Researcher: The target is peroxisomal membrane associated protein 20 (pmp20) from Schizosaccharomyces pombe.

Target sequence: MVAVGSTLPKVTLWENKPEEVVEFPSQGKFIIVGVPGAFTPPCSSQVPGYIANEKQFAAKGISGIYVVAVNDVFVTKAWKKSFDGGEQSGVHFVADWNGEFTKAFDAGFDASGLLGPLRSKRYAAVVENGKVVKVFIENEVTDVDISSADKVLSSL

Starting minibinder: MQIYIEVEITDPKTGEVYRYFQSFDSPERLEELLKENMQHIKKRGVDKITVIVRADDPEKARELAELIVRIFKELGFTNIRVEIRGNEIVVLAELGSDPEELIRKAEELVRKAE

Computed backbone of the complex, before any changes:
Amino acid sequence: MVAVGSTLPKVTLWENKPEEVVEFPSQGKFIIVGVPGAFTPPCSSQVPGYIANEKQFAAKGISGIYVVAVNDVFVTKAWKKSFDGGEQSGVHFVADWNGEFTKAFDAGFDASGLLGPLRSKRYAAVVENGKVVKVFIENEVTDVDISSADKVLSSL
Amino acid sequence: MQIYIEVEITDPKTGEVYRYFQSFDSPERLEELLKENMQHIKKRGVDKITVIVRADDPEKARELAELIVRIFKELGFTNIRVEIRGNEIVVLAELGSDPEELIRKAEELVRKAE
């Protein structure tokens, strides 16, 4: 189970290039969106909603949106650029290449039949002042329902 | 069949409220996750839990209410209150809690779901 009410795991994550570490805010509100894999059709259908609603999320006090995938940083960077407006978007595309954040967040599943041995379940988490205050977990990794941008936004 | 659940817990030390949302495709999957989650919640000293469940239809909602009450009883919770509104169920459970507080909480959660 994803750890509601606890602090985020202290595990290194990357974006843009191999030496660039992600710094999560210690104060305020932000969103983590866990996805099974970059470039897959369900993940690619979910992310545009977060890009399109950046201003609406900001109006609700969200300081950042972090899409986390068990992929390397070259993949997540290319994925961000593949979306209309992706390169200009403030949405962070975050690499959990070794799956350690996903494991520590208890969000992993075995995707050996398709994607690889460890991938992330589909979820959204609202983090406030360093604590996970809301979590939305899909029943199937292919579902984009309660973790969609519209559903998460309406909960704020 | 789609089952949507919202679990609300209150940290007994700080009063902070945390929410967990999940969808399910069967009562068996719901039962597994509730039992796992409730054990973790009890280890953290949480004594107030509210569960809101939405099912596809009222018959499924009734079945789920019975399941949830059974699980909470097995886990040792007392003062269990259930309200069923069509396809929505609100279950409140607290350890040694004031029944009037549970009723007030249930009314708030039902109003928010509308």

Modeller: Every structure here is a computed model of the two proteins together, and every binding outcome is a prediction drawn from such models, not a measurement.

Researcher: What does F21I/S23N/H40M do to the starting binder?

Modeller: It is computed to be slightly unfavorable, so the start remains the baseline. On the binder's second strand, Ile21 keeps the backbone hydrogen bonds that Phe21 makes to target Val135 and Ile137. Asn23 reaches further than serine, adding hydrogen bonds to target Glu138 and Asp145. On the first helix, Met40 gains contact with target Ala3, while Asn37 loses target Met1. These contacts don't clearly explain the small setback.

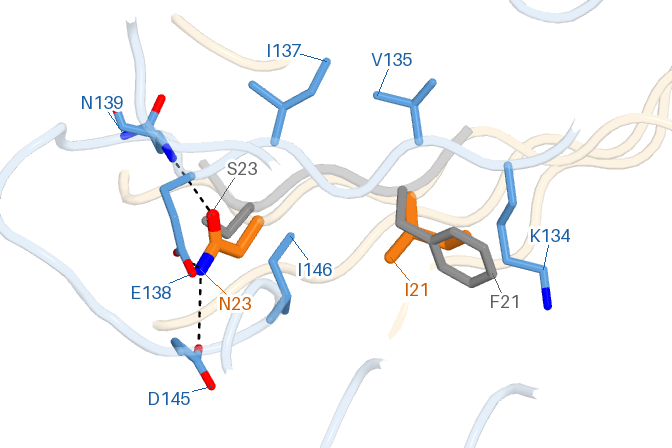
F21I and S23N near target Lys134, Ile137, Glu138 and Asp145, with old side chains gray, new ones orange and target residues blue. Only one of the repeated predictions is pictured each time, with dashes for its possible hydrogen bonds; some don't hold up in repeat predictions, and the text doesn't count them.

Researcher: How about Y4M/R19F/F24L, spanning the first and second strands?

Modeller: This mutant is computed to be strongly unfavorable, and it has no reliable placement on the target. In the baseline, binder Tyr4 hydrogen-bonds to target Asp145 and rests against Ile146, while Arg19 pairs through its backbone with target Val133 and Val135. Methionine lacks tyrosine's hydroxyl, which may matter, but any of the three mutations could be responsible.

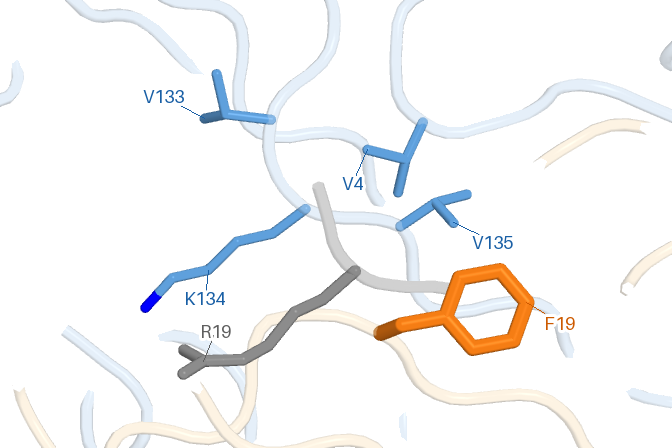
R19F beside target Val4, Val133, Lys134 and Val135.

Researcher: And Y20V/F21W/H40Q?

Modeller: Again the result is computed to be strongly unfavorable, with the binding arrangement uncertain. Binder Tyr20 normally covers target Met1, Val4, Val135 and Ile137, and Phe21 lies against target Phe136. Shrinking one side chain while enlarging its neighbor could spoil the strand's fit, though neither effect is separated from that of H40Q.

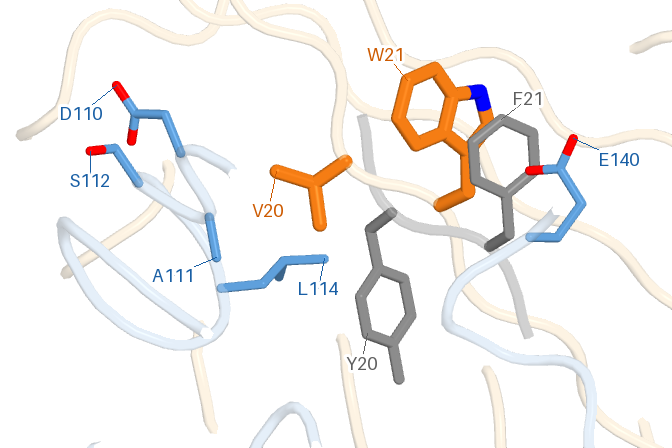
Y20V and F21W, with the old binder overlaid on the new pose, near target Asp110, Ala111, Ser112, Leu114 and Glu140.

Researcher: What happens with R19V/Q22F/H40R?

Modeller: That combination is computed to be strongly favorable and becomes the baseline. Val19 preserves the backbone bonds to target Val133 and Val135, and its branched side chain generally suits a strand. Phe22 keeps glutamine's contact with target Ile137 and also reaches Met1, plausibly burying more nonpolar surface. Arg40 only grazes target Ala3. Meanwhile, binder Tyr20 gains hydrogen bonds to the backbone of target Val2 and Val4. No single mutation can be given the credit.

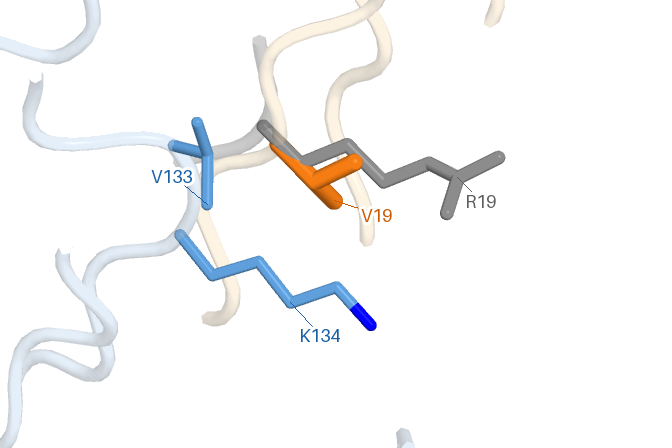
R19V alongside target Val133 and Lys134.

Researcher: From that baseline, what does Y18H/V19R give?

Modeller: It is computed to be highly unfavorable, and no dependable complex emerges. Binder Tyr18, on the second strand, lies over target Val4, Gly5 and Val133. The smaller, more polar histidine may cover that patch poorly, although the return to Arg19 could also contribute.

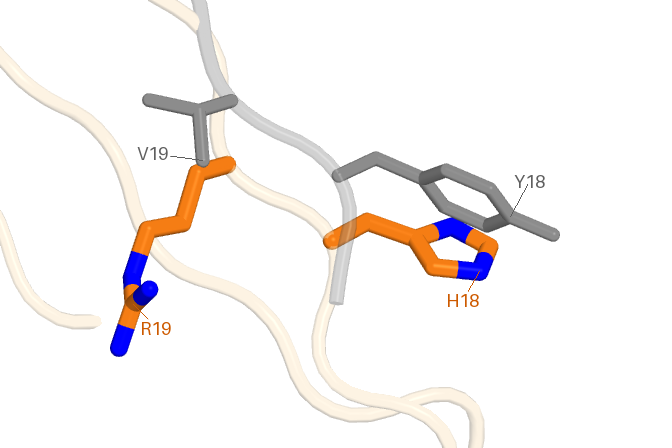
Y18H and V19R, with the old binder overlaid on the new pose and no target residue near enough to draw.

Researcher: What about Y18R alone?

Modeller: Even alone, it is computed to be strongly unfavorable. The model gives no trustworthy pose, so the new contacts are unknown. Because Val19 stays, the effect belongs to position 18. A flexible, charged side chain is probably a poor substitute for a flat ring on the target's valines.

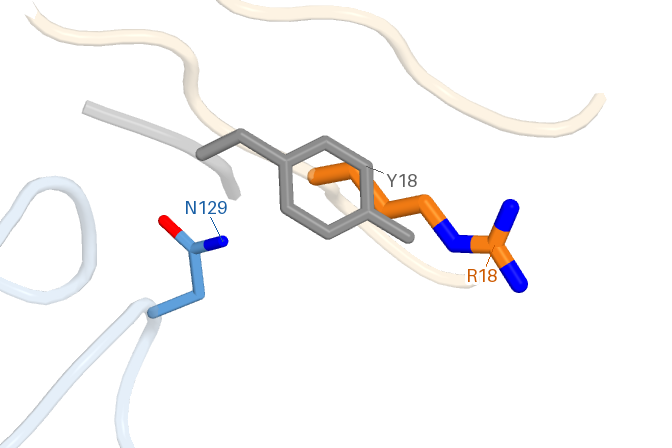
Y18R, with the old binder overlaid on the new pose, near target Asn129.

Researcher: How does Q2K/Y18S/L33M fare?

Modeller: This set is computed to be unfavorable by a wide margin. Lys2, in the binder's opening loop, replaces a hydrogen bond to target Asp145 with a salt bridge. Ser18 touches target Val4 and bonds to its backbone, but no longer covers Gly5 or Val133. Binder Val19 loses its backbone bond to Val133, and helix residue 33 loses target Met1. One reading is that Tyr18 helps hold this end of the strand pairing together.

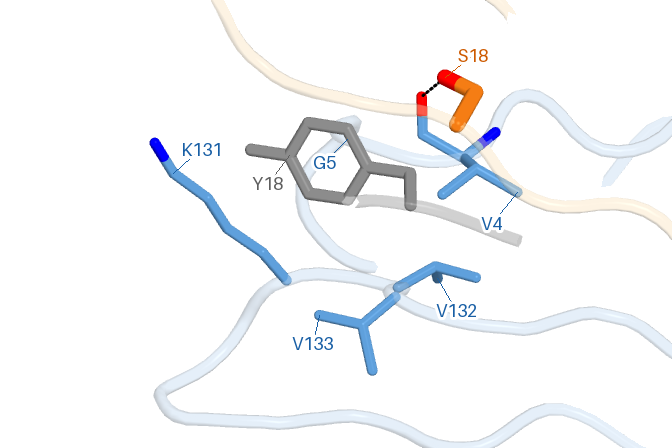
Y18S with target Val4, Gly5, Lys131, Val132 and Val133.

Researcher: What is the effect of Q2A?

Modeller: It is computed to be about neutral, and the baseline keeps Gln2. Alanine cannot make the side-chain hydrogen bond to target Asp145. Binder Tyr20 and Phe22 also lose target Met1, while Ser23 gains hydrogen bonds to target Ile137 and Glu138. The glutamine's bond appears dispensable.

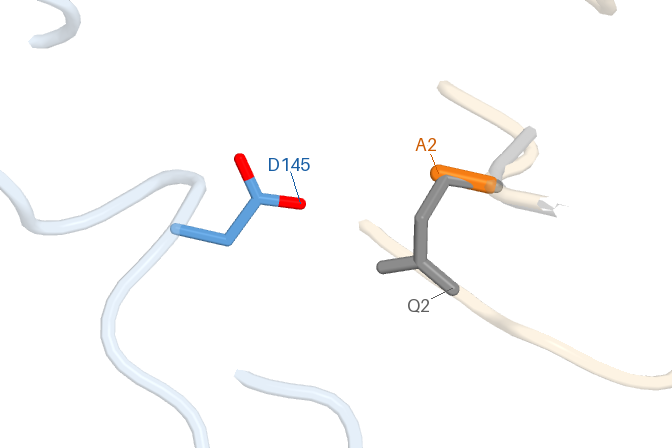
Q2A next to target Asp145.

Researcher: And Y18W/V19R?

Modeller: The pair is computed to be strongly unfavorable, without a well-defined docking arrangement. Tryptophan is aromatic, but its larger ring system may not fit where tyrosine meets target Val4, Gly5 and Val133. That remains tentative, since the mutant also gives up Val19.

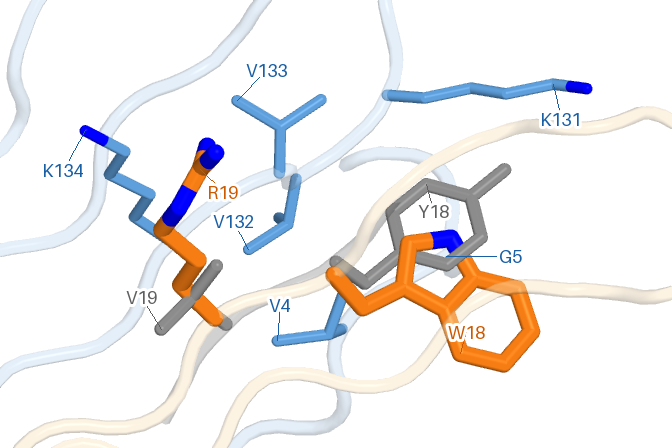
Y18W and V19R near target Val4, Gly5, Val133 and Lys134.

Researcher: What comes of Q2R/S23N/F24V?

Modeller: Computed to be slightly favorable, this mutant becomes the baseline. Arg2 forms a salt bridge with target Asp145. Where Ser23 only brushes the target, Asn23 hydrogen-bonds to Glu138, Asp145 and the backbone of Asn139, and sits against Ile146. Val24, like the phenylalanine it replaces, hardly meets target Asn139. A positive charge and an amide plausibly suit this acidic loop, but S23N also appears in the slightly unfavorable F21I/S23N/H40M, so its own value is uncertain.

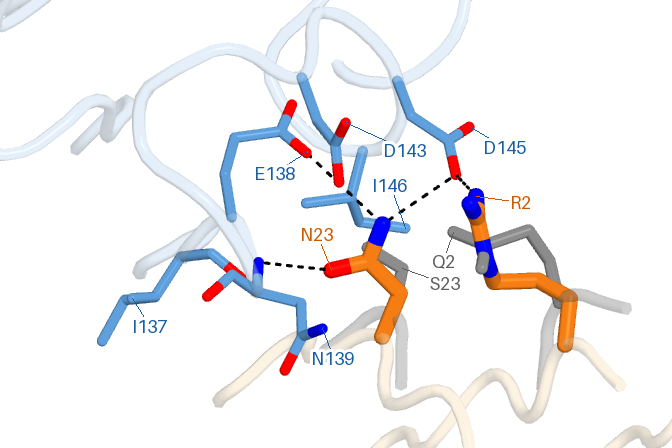
Q2R and S23N with target Glu138, Asn139, Asp143, Asp145 and Ile146.

Researcher: How does Y20M compare with that baseline?

Modeller: The change is computed to be essentially neutral, so Tyr20 stays. Methionine still contacts target Val4 and Val135, but gives up Met1, Ala3 and the hydrogen bonds to the backbone of Val2 and Val4. This suggests that nonpolar contact with Val4 and Val135 matters more here than the tyrosine hydroxyl.

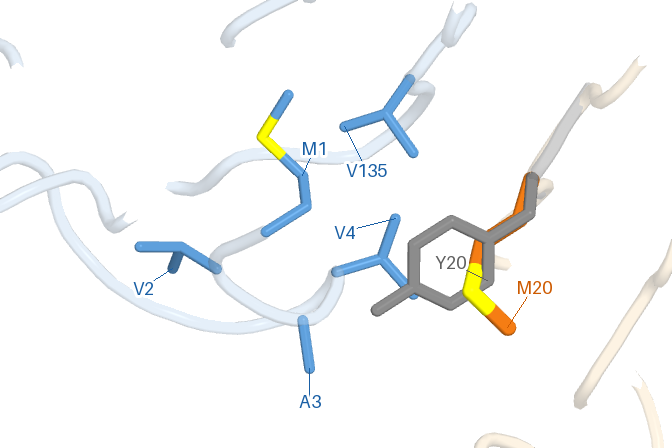
Y20M among target Met1, Val2, Ala3, Val4 and Val135.

Researcher: What about R29H, on the first helix?

Modeller: It is computed to make little difference and is not carried forward. His29 rests on target Asn139 and hydrogen-bonds to it, where arginine makes only marginal contact in this comparison. Elsewhere, binder Tyr4 loses target Ile146 and Tyr20 loses target Ala3, so gains and losses may cancel.

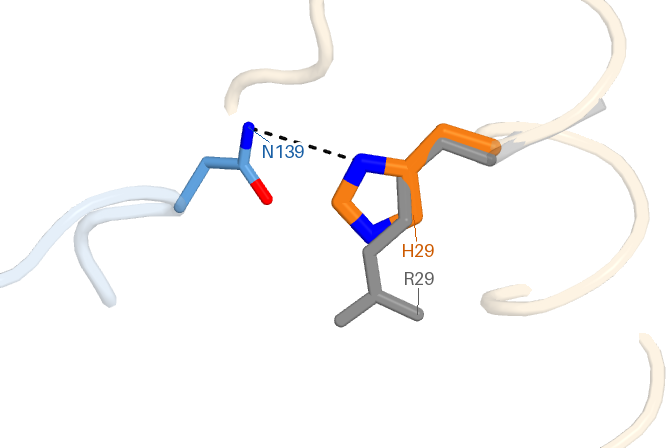
R29H beside target Asn139.

Researcher: How does R2Q/Y18E turn out?

Modeller: This mutant is computed to be strongly unfavorable, leaving the baseline unchanged. Gln2 gives up arginine's salt bridge and only skims target Asp145. Glu18 still meets target Val4 but leaves Gly5 and Val133 uncovered. Binder Val19 loses its backbone bond to target Val133, as it does in the Ser18 mutant, and Tyr20 loses its contacts with target Val2 and Ala3. A negative charge probably suits this nonpolar patch poorly. The other mutants at position 18 point to Y18E as the likelier cause, though its effect is not isolated here.

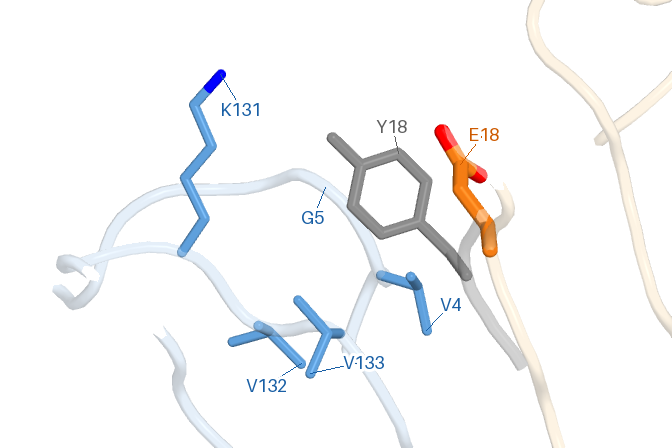
Y18E with target Val4, Gly5, Lys131, Val132 and Val133.

Researcher: And N37L, on the first helix?

Modeller: This mutation is computed to be favorable and joins the baseline. Asn37 lies against target Met1, whereas Leu37 scarcely reaches it, and binder Glu36 takes up contact with Met1. That exchange does not readily explain the gain. Leucine favors helices more than asparagine does, so it may help by steadying the binder itself.

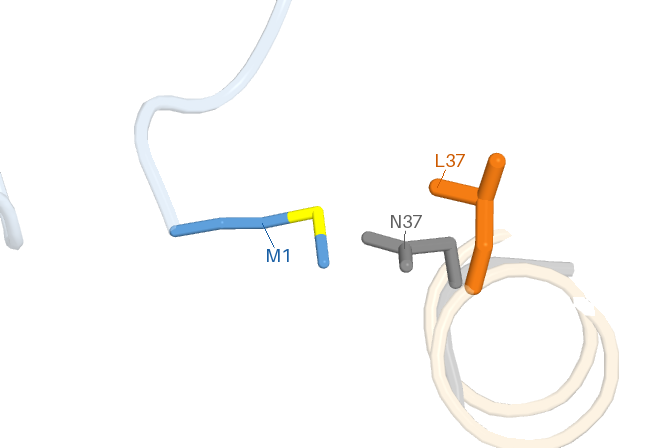
N37L near target Met1.

Researcher: Which design comes out best overall?

Modeller: The one carrying Q2R/R19V/Q22F/S23N/F24V/N37L/H40R. Relative to the start it is computed to be strongly favorable, and its interface is predicted with confidence.

Its sequence: MRIYIEVEITDPKTGEVYVYFFNVDSPERLEELLKELMQRIKKRGVDKITVIVRADDPEKARELAELIVRIFKELGFTNIRVEIRGNEIVVLAELGSDPEELIRKAEELVRKAE

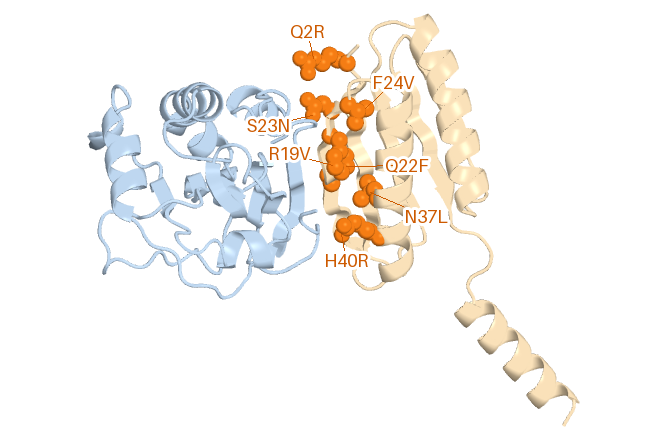
The whole final complex, with the target pale blue, the binder pale orange and side chains that differ from the start as orange spheres.

Researcher: So what does this target want from a binder?

Modeller: The predictions favor a binder strand whose residues 19 and 21 pair through their backbones with target Val133, Val135 and Ile137. The clearest side-chain preference is Tyr18, over target Val4, Gly5 and Val133. Beside it, the best design has a nonpolar run: valine at 19, tyrosine at 20 (methionine does about as well), Phe21 against target Phe136, and Phe22 against target Met1 and Ile137.

Polar contacts surround this core, though their individual worth is less certain. Binder Arg2, Tyr4 and Asn23 converge on target Asp145, while Glu16 and Arg40 form salt bridges with target Lys131 and Asp106, respectively. In the helix, leucine is favored over asparagine at 37.

The predictions argue most firmly against replacing Tyr18, since every mutant that does so is computed to be strongly unfavorable. They also suggest caution with Tyr4, Phe21 and a short side chain at 20, although that evidence comes only from combined mutations. Extra hydrogen bonds at the rim do not reliably improve predicted binding, so preserving the paired strand and its nonpolar contacts comes first.